# Designing a minibinder for a Methylobacterium DUF4926 protein

The target was a DUF4926 domain-containing protein from Methylobacterium, possibly just one domain of the full protein.

Target sequence: MVVVRAFTQIPSRPPEQYERVELLRAAETRRGKTVPGGSRGTVVEILGDHEAFMVEFQQPFAALVTVDASNLRHVRE

The starting design, a 75-residue minibinder: NNEEFYKRIDKLADEIEKISPDYSIEPDAFEDKNGNITYIAAIIYKKKGKTRMLYAPSRDPEKLIEEIKRLFEGQ

Folding the sequences together gives this model.
Amino acid sequence: MVVVRAFTQIPSRPPEQYERVELLRAAETRRGKTVPGGSRGTVVEILGDHEAFMVEFQQPFAALVTVDASNLRHVRE
Amino acid sequence: NNEEFYKRIDKLADEIEKISPDYSIEPDAFEDKNGNITYIAAIIYKKKGKTRMLYAPSRDPEKLIEEIKRLFEGQ
């Protein structure tokens, strides 16, 4: 079936620990490395009752960045 | 607040990366809405051709710095 059924789309919810996510916009590490938008990683910590998320990336390089939910989307299995 | 942690961890990271260039340290800190600060330092290294990351969040920045030093004393 070619049409995605929007009514079956799960509303955006905060990511959970160990979920796979994708950056919507580039994020920088504290020491100045840039992880590009579109990079995929894993949520490893949830901070401040879902105020922020630490995301581990392996590509394009190993990085750990802290971002909020507005910069993330869930990656389907 | 976070200034002293970053000053100390950046200096430690620079020293470690000079001596052990296969390692890099990525520090971070986050203050929540209640004023609680979580400190973290990711240790990124290669082992058997694979890049690995080791991290532990902590509410105690002194303890975090000391643990990193201990890990590299055992190297």

The site was a face of strands with adjoining loops. Target Val44, Leu47, Met54, Ala62, Ala63 and Leu64 offered a nonpolar surface, bordered by acidic Glu45, Glu51 and Glu56, with Arg30 and Arg31 on a loop to one side. The binder laid three strands against this face and met the arginines with its first helix. All structures and effects on binding described here were computed, and none was tested experimentally.

Each variant was built on, and compared with, the best design so far, called the template. Mutations always refer to the binder.

## The binder's strands on the target face

The first variant was Ile25→Val + Phe30→Leu + Tyr55→Pro. Ile25 had made a backbone hydrogen bond to target Arg31, Phe30 had rested on target Leu47, Glu51 and Ala52, and Tyr55 on target Val44. The predicted loss was large, and the binder could not be placed reliably. Proline lacks the amide hydrogen used in strand pairing, making it a plausible culprit, though the other mutations also removed nonpolar bulk.

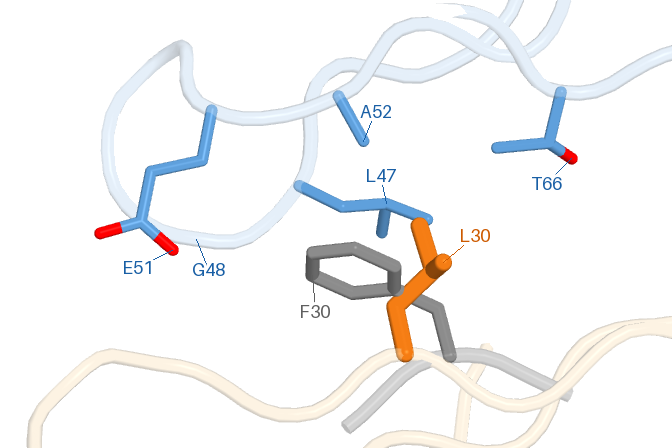
Phe30→Leu near target Leu47, Glu51 and Ala52, with the old side chain gray, the new one orange and target residues blue. The close-ups each come from a single predicted structure, whose polar contacts are dashed; some don't hold up in repeat predictions, and the text doesn't count them.

In Thr51→Ser + Leu71→Ile, the threonine had touched target Ala62, while the leucine, in the second helix, had no lasting target contact. The variant performed about as well as the template in silico. Ser51 hydrogen-bonded to target Gln58 and Ile71 stayed clear of the target, suggesting a roughly even trade of packing for a polar contact.

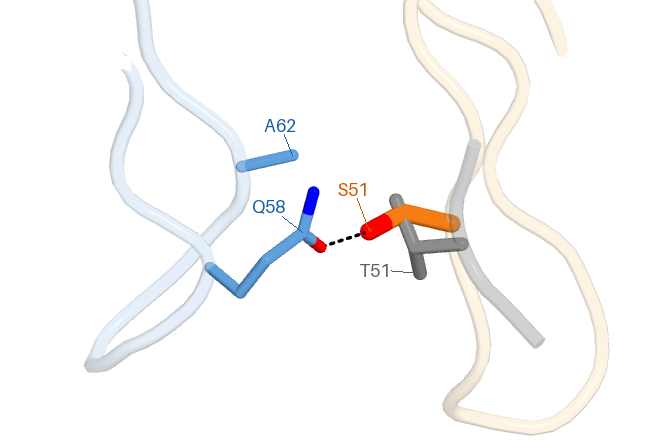
Thr51→Ser beside target Gln58 and Ala62.

Ala42→Met enlarged a middle-strand residue that sat against target Leu64. This was computed to be unfavorable. Met42 reached target Ala63 as well as Leu64, but binder Met53 lost its contacts with both, so the longer side chain apparently displaced a neighbor's packing.

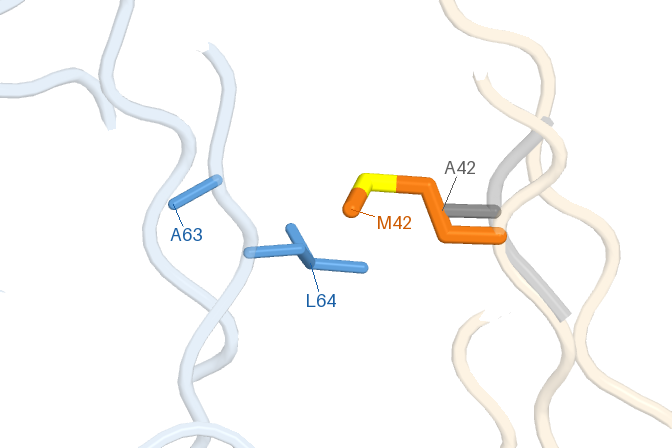
Ala42→Met with target Ala63 and Leu64.

Tyr6→Phe + Pro57→Phe altered the first helix, where Tyr6 lay against target Arg30, and the third strand, where Pro57 met target Glu45. By the model, the variant was more likely to bind, and it became the template. Phe6 kept the arginine contact, while Phe57 covered target Met54 as well as Glu45. Binder Tyr55 gained packing and a hydrogen bond with Glu45, and Phe30 reached target Gly48. Fuller coverage by the third strand was a reasonable explanation, although neither mutation was tested alone.

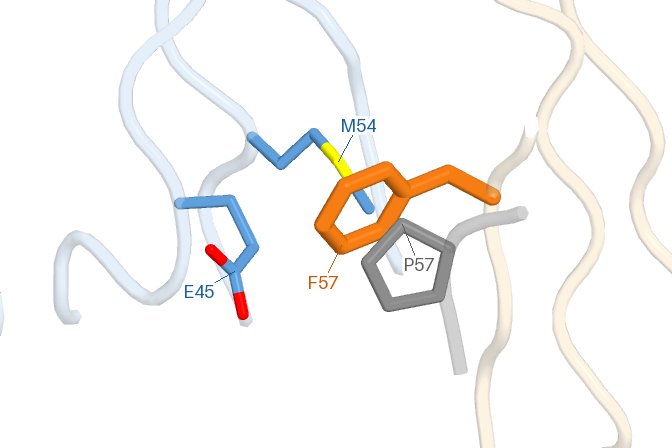
Pro57→Phe with target Glu45 and Met54.

Next came Met53→Ile + Leu64→Val. Met53 had lain across target Glu56, Ala63 and Leu64; the binder's own Leu64, in the second helix, made no steady target contact. The pair brought a predicted gain and was carried forward. Ile53 touched target Glu56, Ala62 and Ala63, binder Thr51 settled against Ala62, and Val64 remained outside the interface. Beta-branched isoleucine suits a strand and may have firmed up this edge, but the valine could also have contributed through the fold.

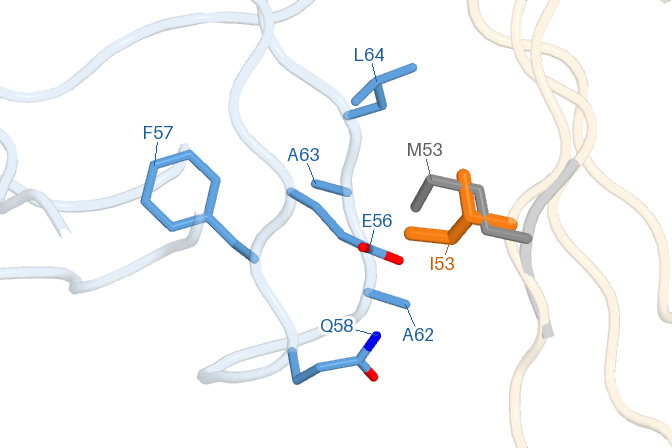
Met53→Ile among target Glu56, Ala62, Ala63 and Leu64.

## The arginine loop and the neighboring sheet

Phe6→Glu + Asp28→Gln replaced the ring against target Arg30 and the first-strand aspartate that hydrogen-bonded to target Thr66. The variant underperformed badly in silico. Glu6 did form a salt bridge with Arg30, and Gln28 bonded to Thr66 and the backbone of target Leu64. However, binder Asp10 and Asp14 lost their salt bridges to target Arg31, and Glu26 its hydrogen bond to target Thr29. The new polar contacts seemed to come at the expense of an existing network.

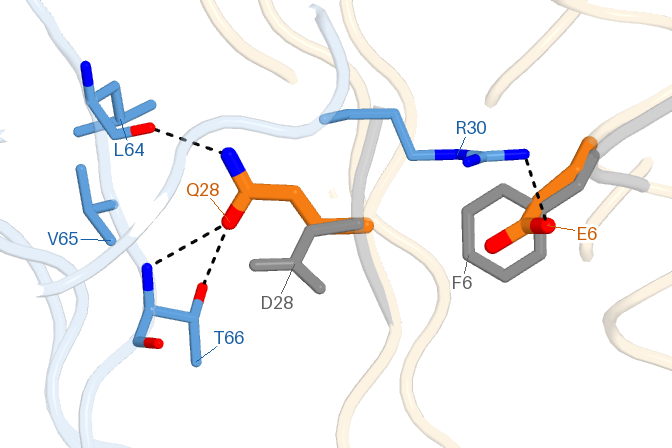
Phe6→Glu + Asp28→Gln with target Arg30, Leu64, Val65 and Thr66.

Phe6→Arg + Tyr55→Leu removed two aromatics: the one on target Arg30, and the tyrosine that by then spanned target Val44, Glu45, Met54 and Leu64. The model made this variant far less likely to bind and found no dependable binding position. Arg6 could have repelled the target's arginines, and leucine could neither cover as much surface as tyrosine nor hydrogen-bond to Glu45. Either might have been responsible.

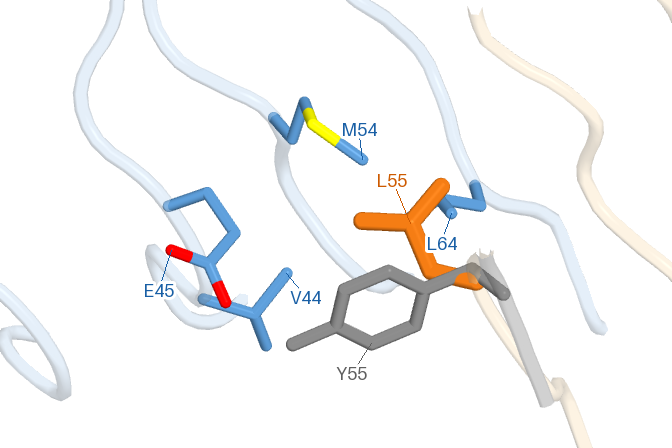
Tyr55→Leu, laid onto the template's pose, with target Val44, Glu45, Met54 and Leu64.

Phe6→Gln + Ile44→Tyr again replaced the ring on target Arg30, along with a middle-strand isoleucine that only grazed target Ala62, Ala63 and Leu64. The computed effect was about neutral, and the template stayed. Gln6 hydrogen-bonded to Arg30, while Tyr44 lay on Ala63 and bonded to the Leu64 backbone. Binder Asp10 and Asp14 again lost their bridges to target Arg31, though Glu26 picked up contacts with both arginines. Gains and losses may have canceled; in this pairing, position 6 did not need a ring.

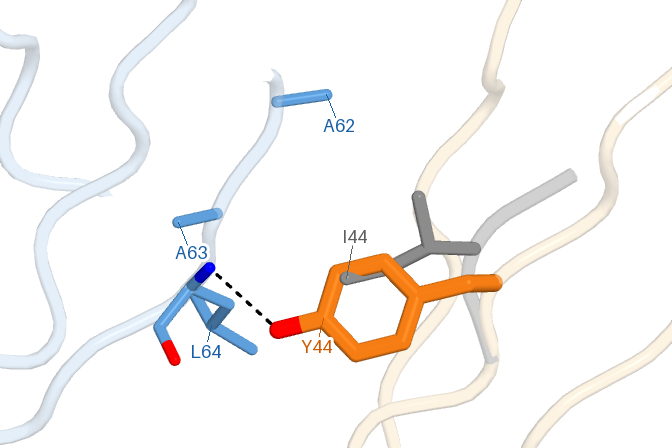
Ile44→Tyr beside target Ala62, Ala63 and Leu64.

## Around target Met54 and Leu64

Phe57→Leu trimmed the binder side chain covering target Glu45 and Met54. Predicted binding was essentially unchanged. Leu57 kept Glu45 but not Met54, and binder Glu26 lost a salt bridge to target Lys33. Neither lost contact appeared essential.

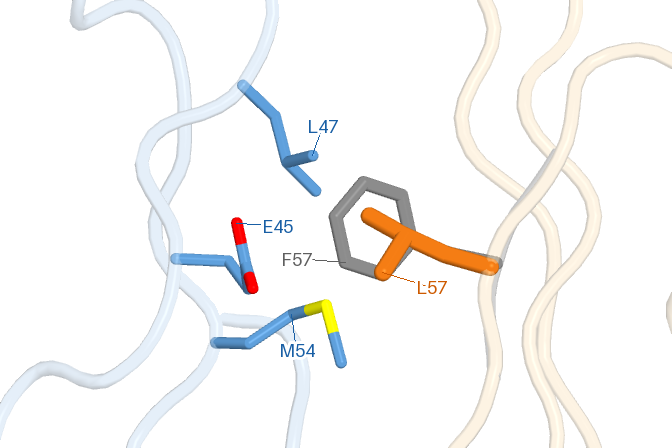
Phe57→Leu near target Glu45, Leu47 and Met54.

Ala42→Leu put a branched side chain where the alanine met target Leu64. It was computed to be strongly unfavorable, and no reliable complex emerged. Leucine would ordinarily suit such a nonpolar partner, so lack of room was the likely problem.

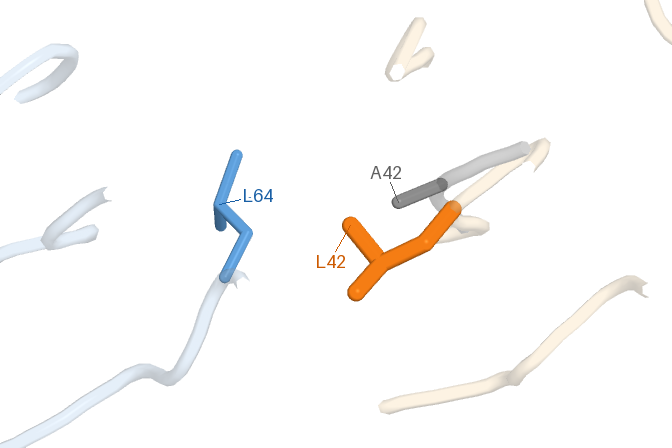
Ala42→Leu facing target Leu64.

Ala42→Tyr placed an aromatic ring at the same contact with target Leu64. A large predicted loss followed. Tyr42 touched target Met54, Leu64 and Val65 and hydrogen-bonded to Thr66, yet binder Ile53 came away from target Ala62 and Ala63. As with methionine, the extra bulk seemed to make its own contacts while prying the neighboring strand off the target.

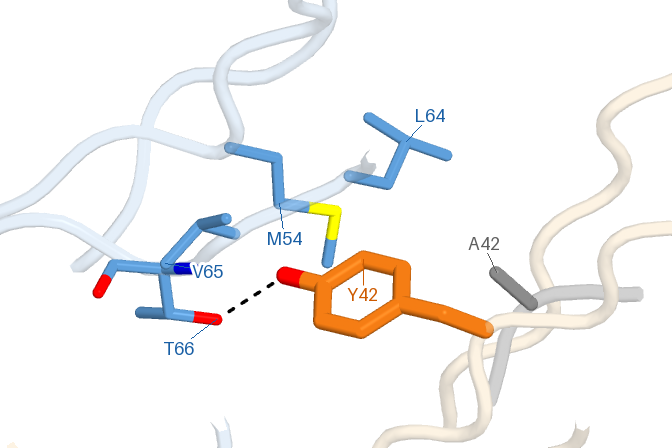
Ala42→Tyr among target Met54, Leu64, Val65 and Thr66.

## The second helix and the third strand

Glu67→Asp shortened a second-helix residue with no persistent target contact. The variant outperformed the template in silico and replaced it. Asp67 also stayed off the target. Binder Glu26 gained packing on target Arg31 and lost its bridge to target Lys33, while Phe30 left target Gly48. These small shifts did not explain the result.

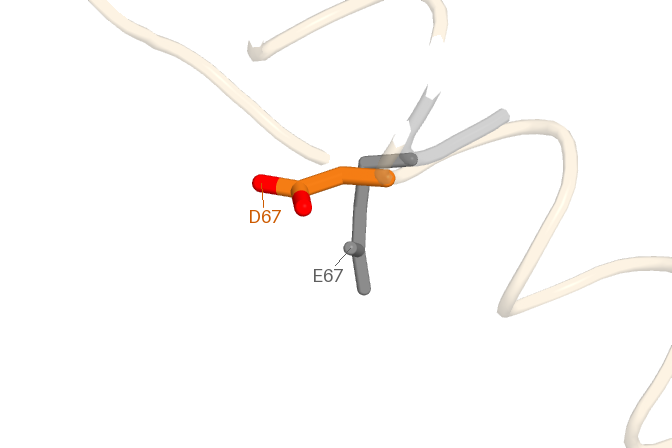
Glu67→Asp, with no target residue close enough to be drawn.

Asn2→Asp + Tyr55→Asn paired a first-helix position away from the target with the tyrosine covering target Val44, Glu45, Met54 and Leu64. This design was less likely to bind, by the model. Asp2 made no lasting contact, and Asn55 kept only Met54 and Leu64. Losing the Val44 packing and the Glu45 hydrogen bond was the probable cost, though the aspartate's share was unknown.

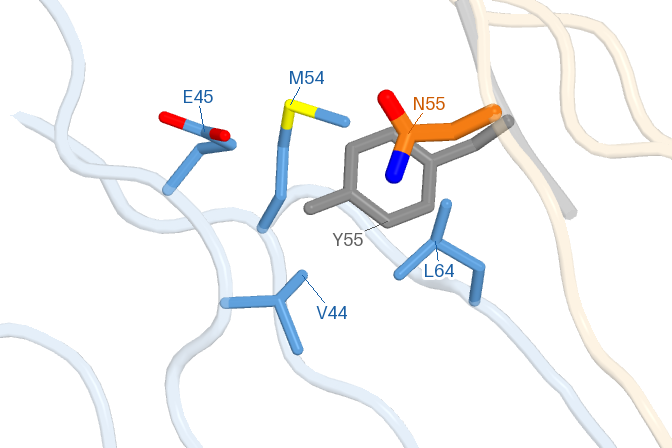
Tyr55→Asn with target Val44, Glu45, Met54 and Leu64.

Ile53→Arg introduced a positive charge where isoleucine lay on target Glu56, Ala62 and Ala63. The predicted loss was severe. Arg53 formed a salt bridge with Glu56 and still touched Ala62, but gave up Ala63. An ion pair at the edge of the site probably could not repay the loss of a compact, nonpolar fit.

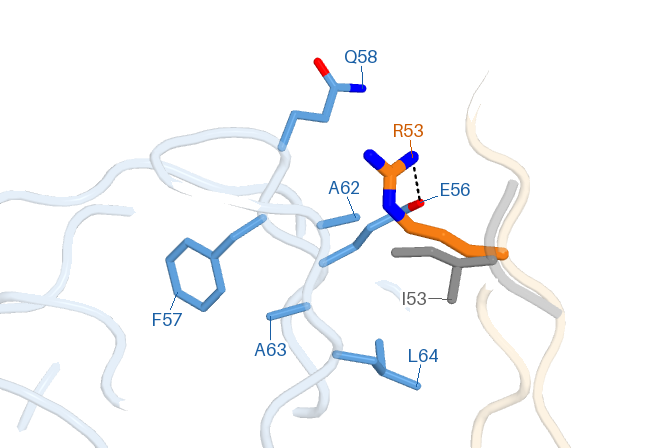
Ile53→Arg with target Glu56, Ala62 and Ala63.

In Lys33→Phe + Phe57→Tyr, the binder's loop lysine had lain against target Glu51 and made a backbone hydrogen bond to it, while the phenylalanine covered target Glu45 and Met54. The combination was computed to be unfavorable. Both positions kept their contacts, and Tyr57 added a hydrogen bond to Glu45, although binder Ile44 left target Ala62. Removing a positive charge beside Glu51 may have hurt, but the contacts gave no clear answer.

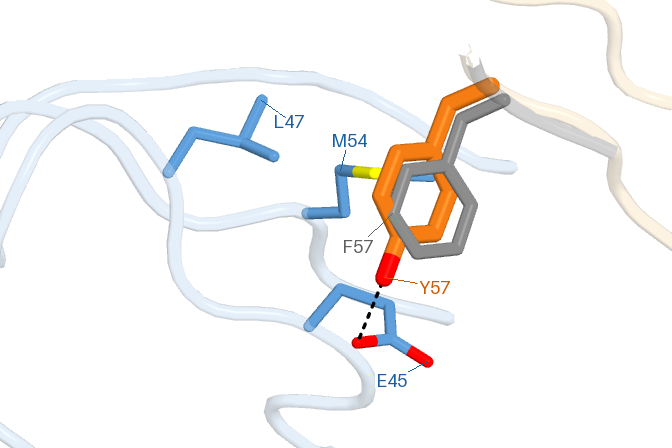
Phe57→Tyr near target Glu45, Leu47 and Met54.

## The two flanks of the site

Asp10→Asn + Tyr45→Ile + Thr51→Ser changed a helix residue salt-bridged to target Arg31, a middle-strand residue with no steady target contact, and the threonine on target Ala62. The variant was more likely to bind, by the model, and became the template. Asn10 held Arg31 through a hydrogen bond, Ile45 stayed off the target, and Ser51 only brushed target Gln58 and Ala62. Binder Ala29 gained a backbone hydrogen bond to target Arg30, while Lys46 came near the like-charged target Lys33. Better seating against the arginine loop may have helped, but no single mutation could be credited.

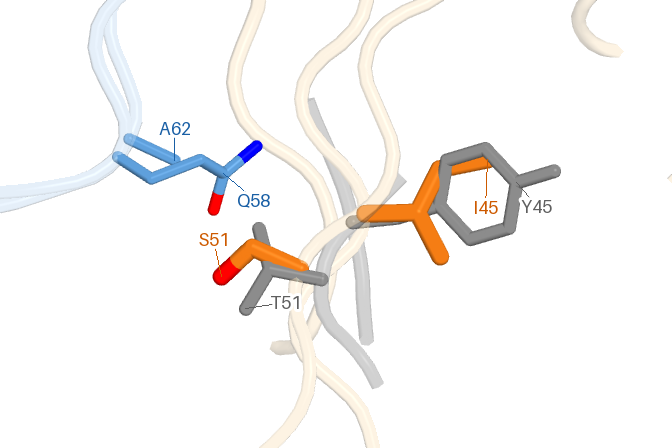
Tyr45→Ile + Thr51→Ser, with target Gln58 and Ala62.

Asp28→Tyr + Ala29→Trp + Ile53→Tyr installed three large aromatics. Asp28 had bridged to target Arg30 and bonded to target Thr66, Ala29 had made the backbone bond to Arg30, and Ile53 had covered target Glu56, Ala62 and Ala63. The variant fell far below the template in silico. Tyr28 merely leaned on Thr66, Trp29 held no stable contact, and Tyr53 traded the two alanines for target Leu64. Binder Asp14 switched from target Arg31 to Arg30, and Phe6 and Asn10 lost their arginine contacts, suggesting that the added bulk had shifted the binder along the loop.

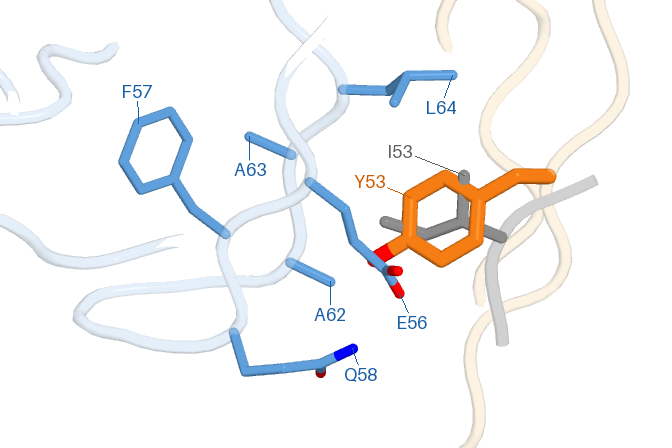
Ile53→Tyr among target Glu56, Ala62, Ala63 and Leu64.

## What the target wants from a binder

The best design carried Tyr6→Phe + Asp10→Asn + Tyr45→Ile + Thr51→Ser + Met53→Ile + Pro57→Phe + Leu64→Val + Glu67→Asp. It far outperformed the starting design in silico, and its interface was predicted with confidence.

Final sequence: NNEEFFKRINKLADEIEKISPDYSIEPDAFEDKNGNITYIAAIIIKKKGKSRILYAFSRDPEKVIEDIKRLFEGQ

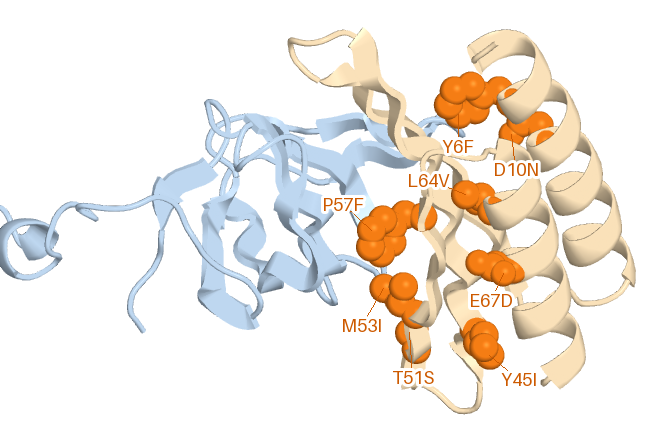
The final complex, with the target pale blue, the binder pale orange and side chains that differ from the start as orange spheres.

On the nonpolar face, the predictions favored a close fit: small Ala42 against target Leu64, compact Ile53 over target Ala62 and Ala63, and broad Tyr55 across target Val44, Met54 and Leu64 with a hydrogen bond to Glu45. Every variant that replaced Tyr55 did worse, although each carried other mutations. Binder position 57 accepted phenylalanine or leucine, while Phe30 and Ile40 supplied further packing on target Leu47 and Met54, respectively.

At the target's arginine loop, the favored design offered acidic and polar partners: Asn10, Asp14 and Glu17 for Arg31, Asp28 for Arg30 and nearby Thr66, and backbone hydrogen bonds from Ile25 and Ala29. Phe6 lay against target Arg30, though glutamine was tolerated there alongside Tyr44.

The clearest things to avoid, by the model, were extra bulk at binder position 42 and arginine at 53. Replacing Asp28 and putting a charge at position 6 also accompanied large predicted losses, but only in combination with other mutations. New salt bridges and hydrogen bonds often failed to pay off when neighboring contacts were lost, so the predictions favored side chains that left the surrounding fit intact.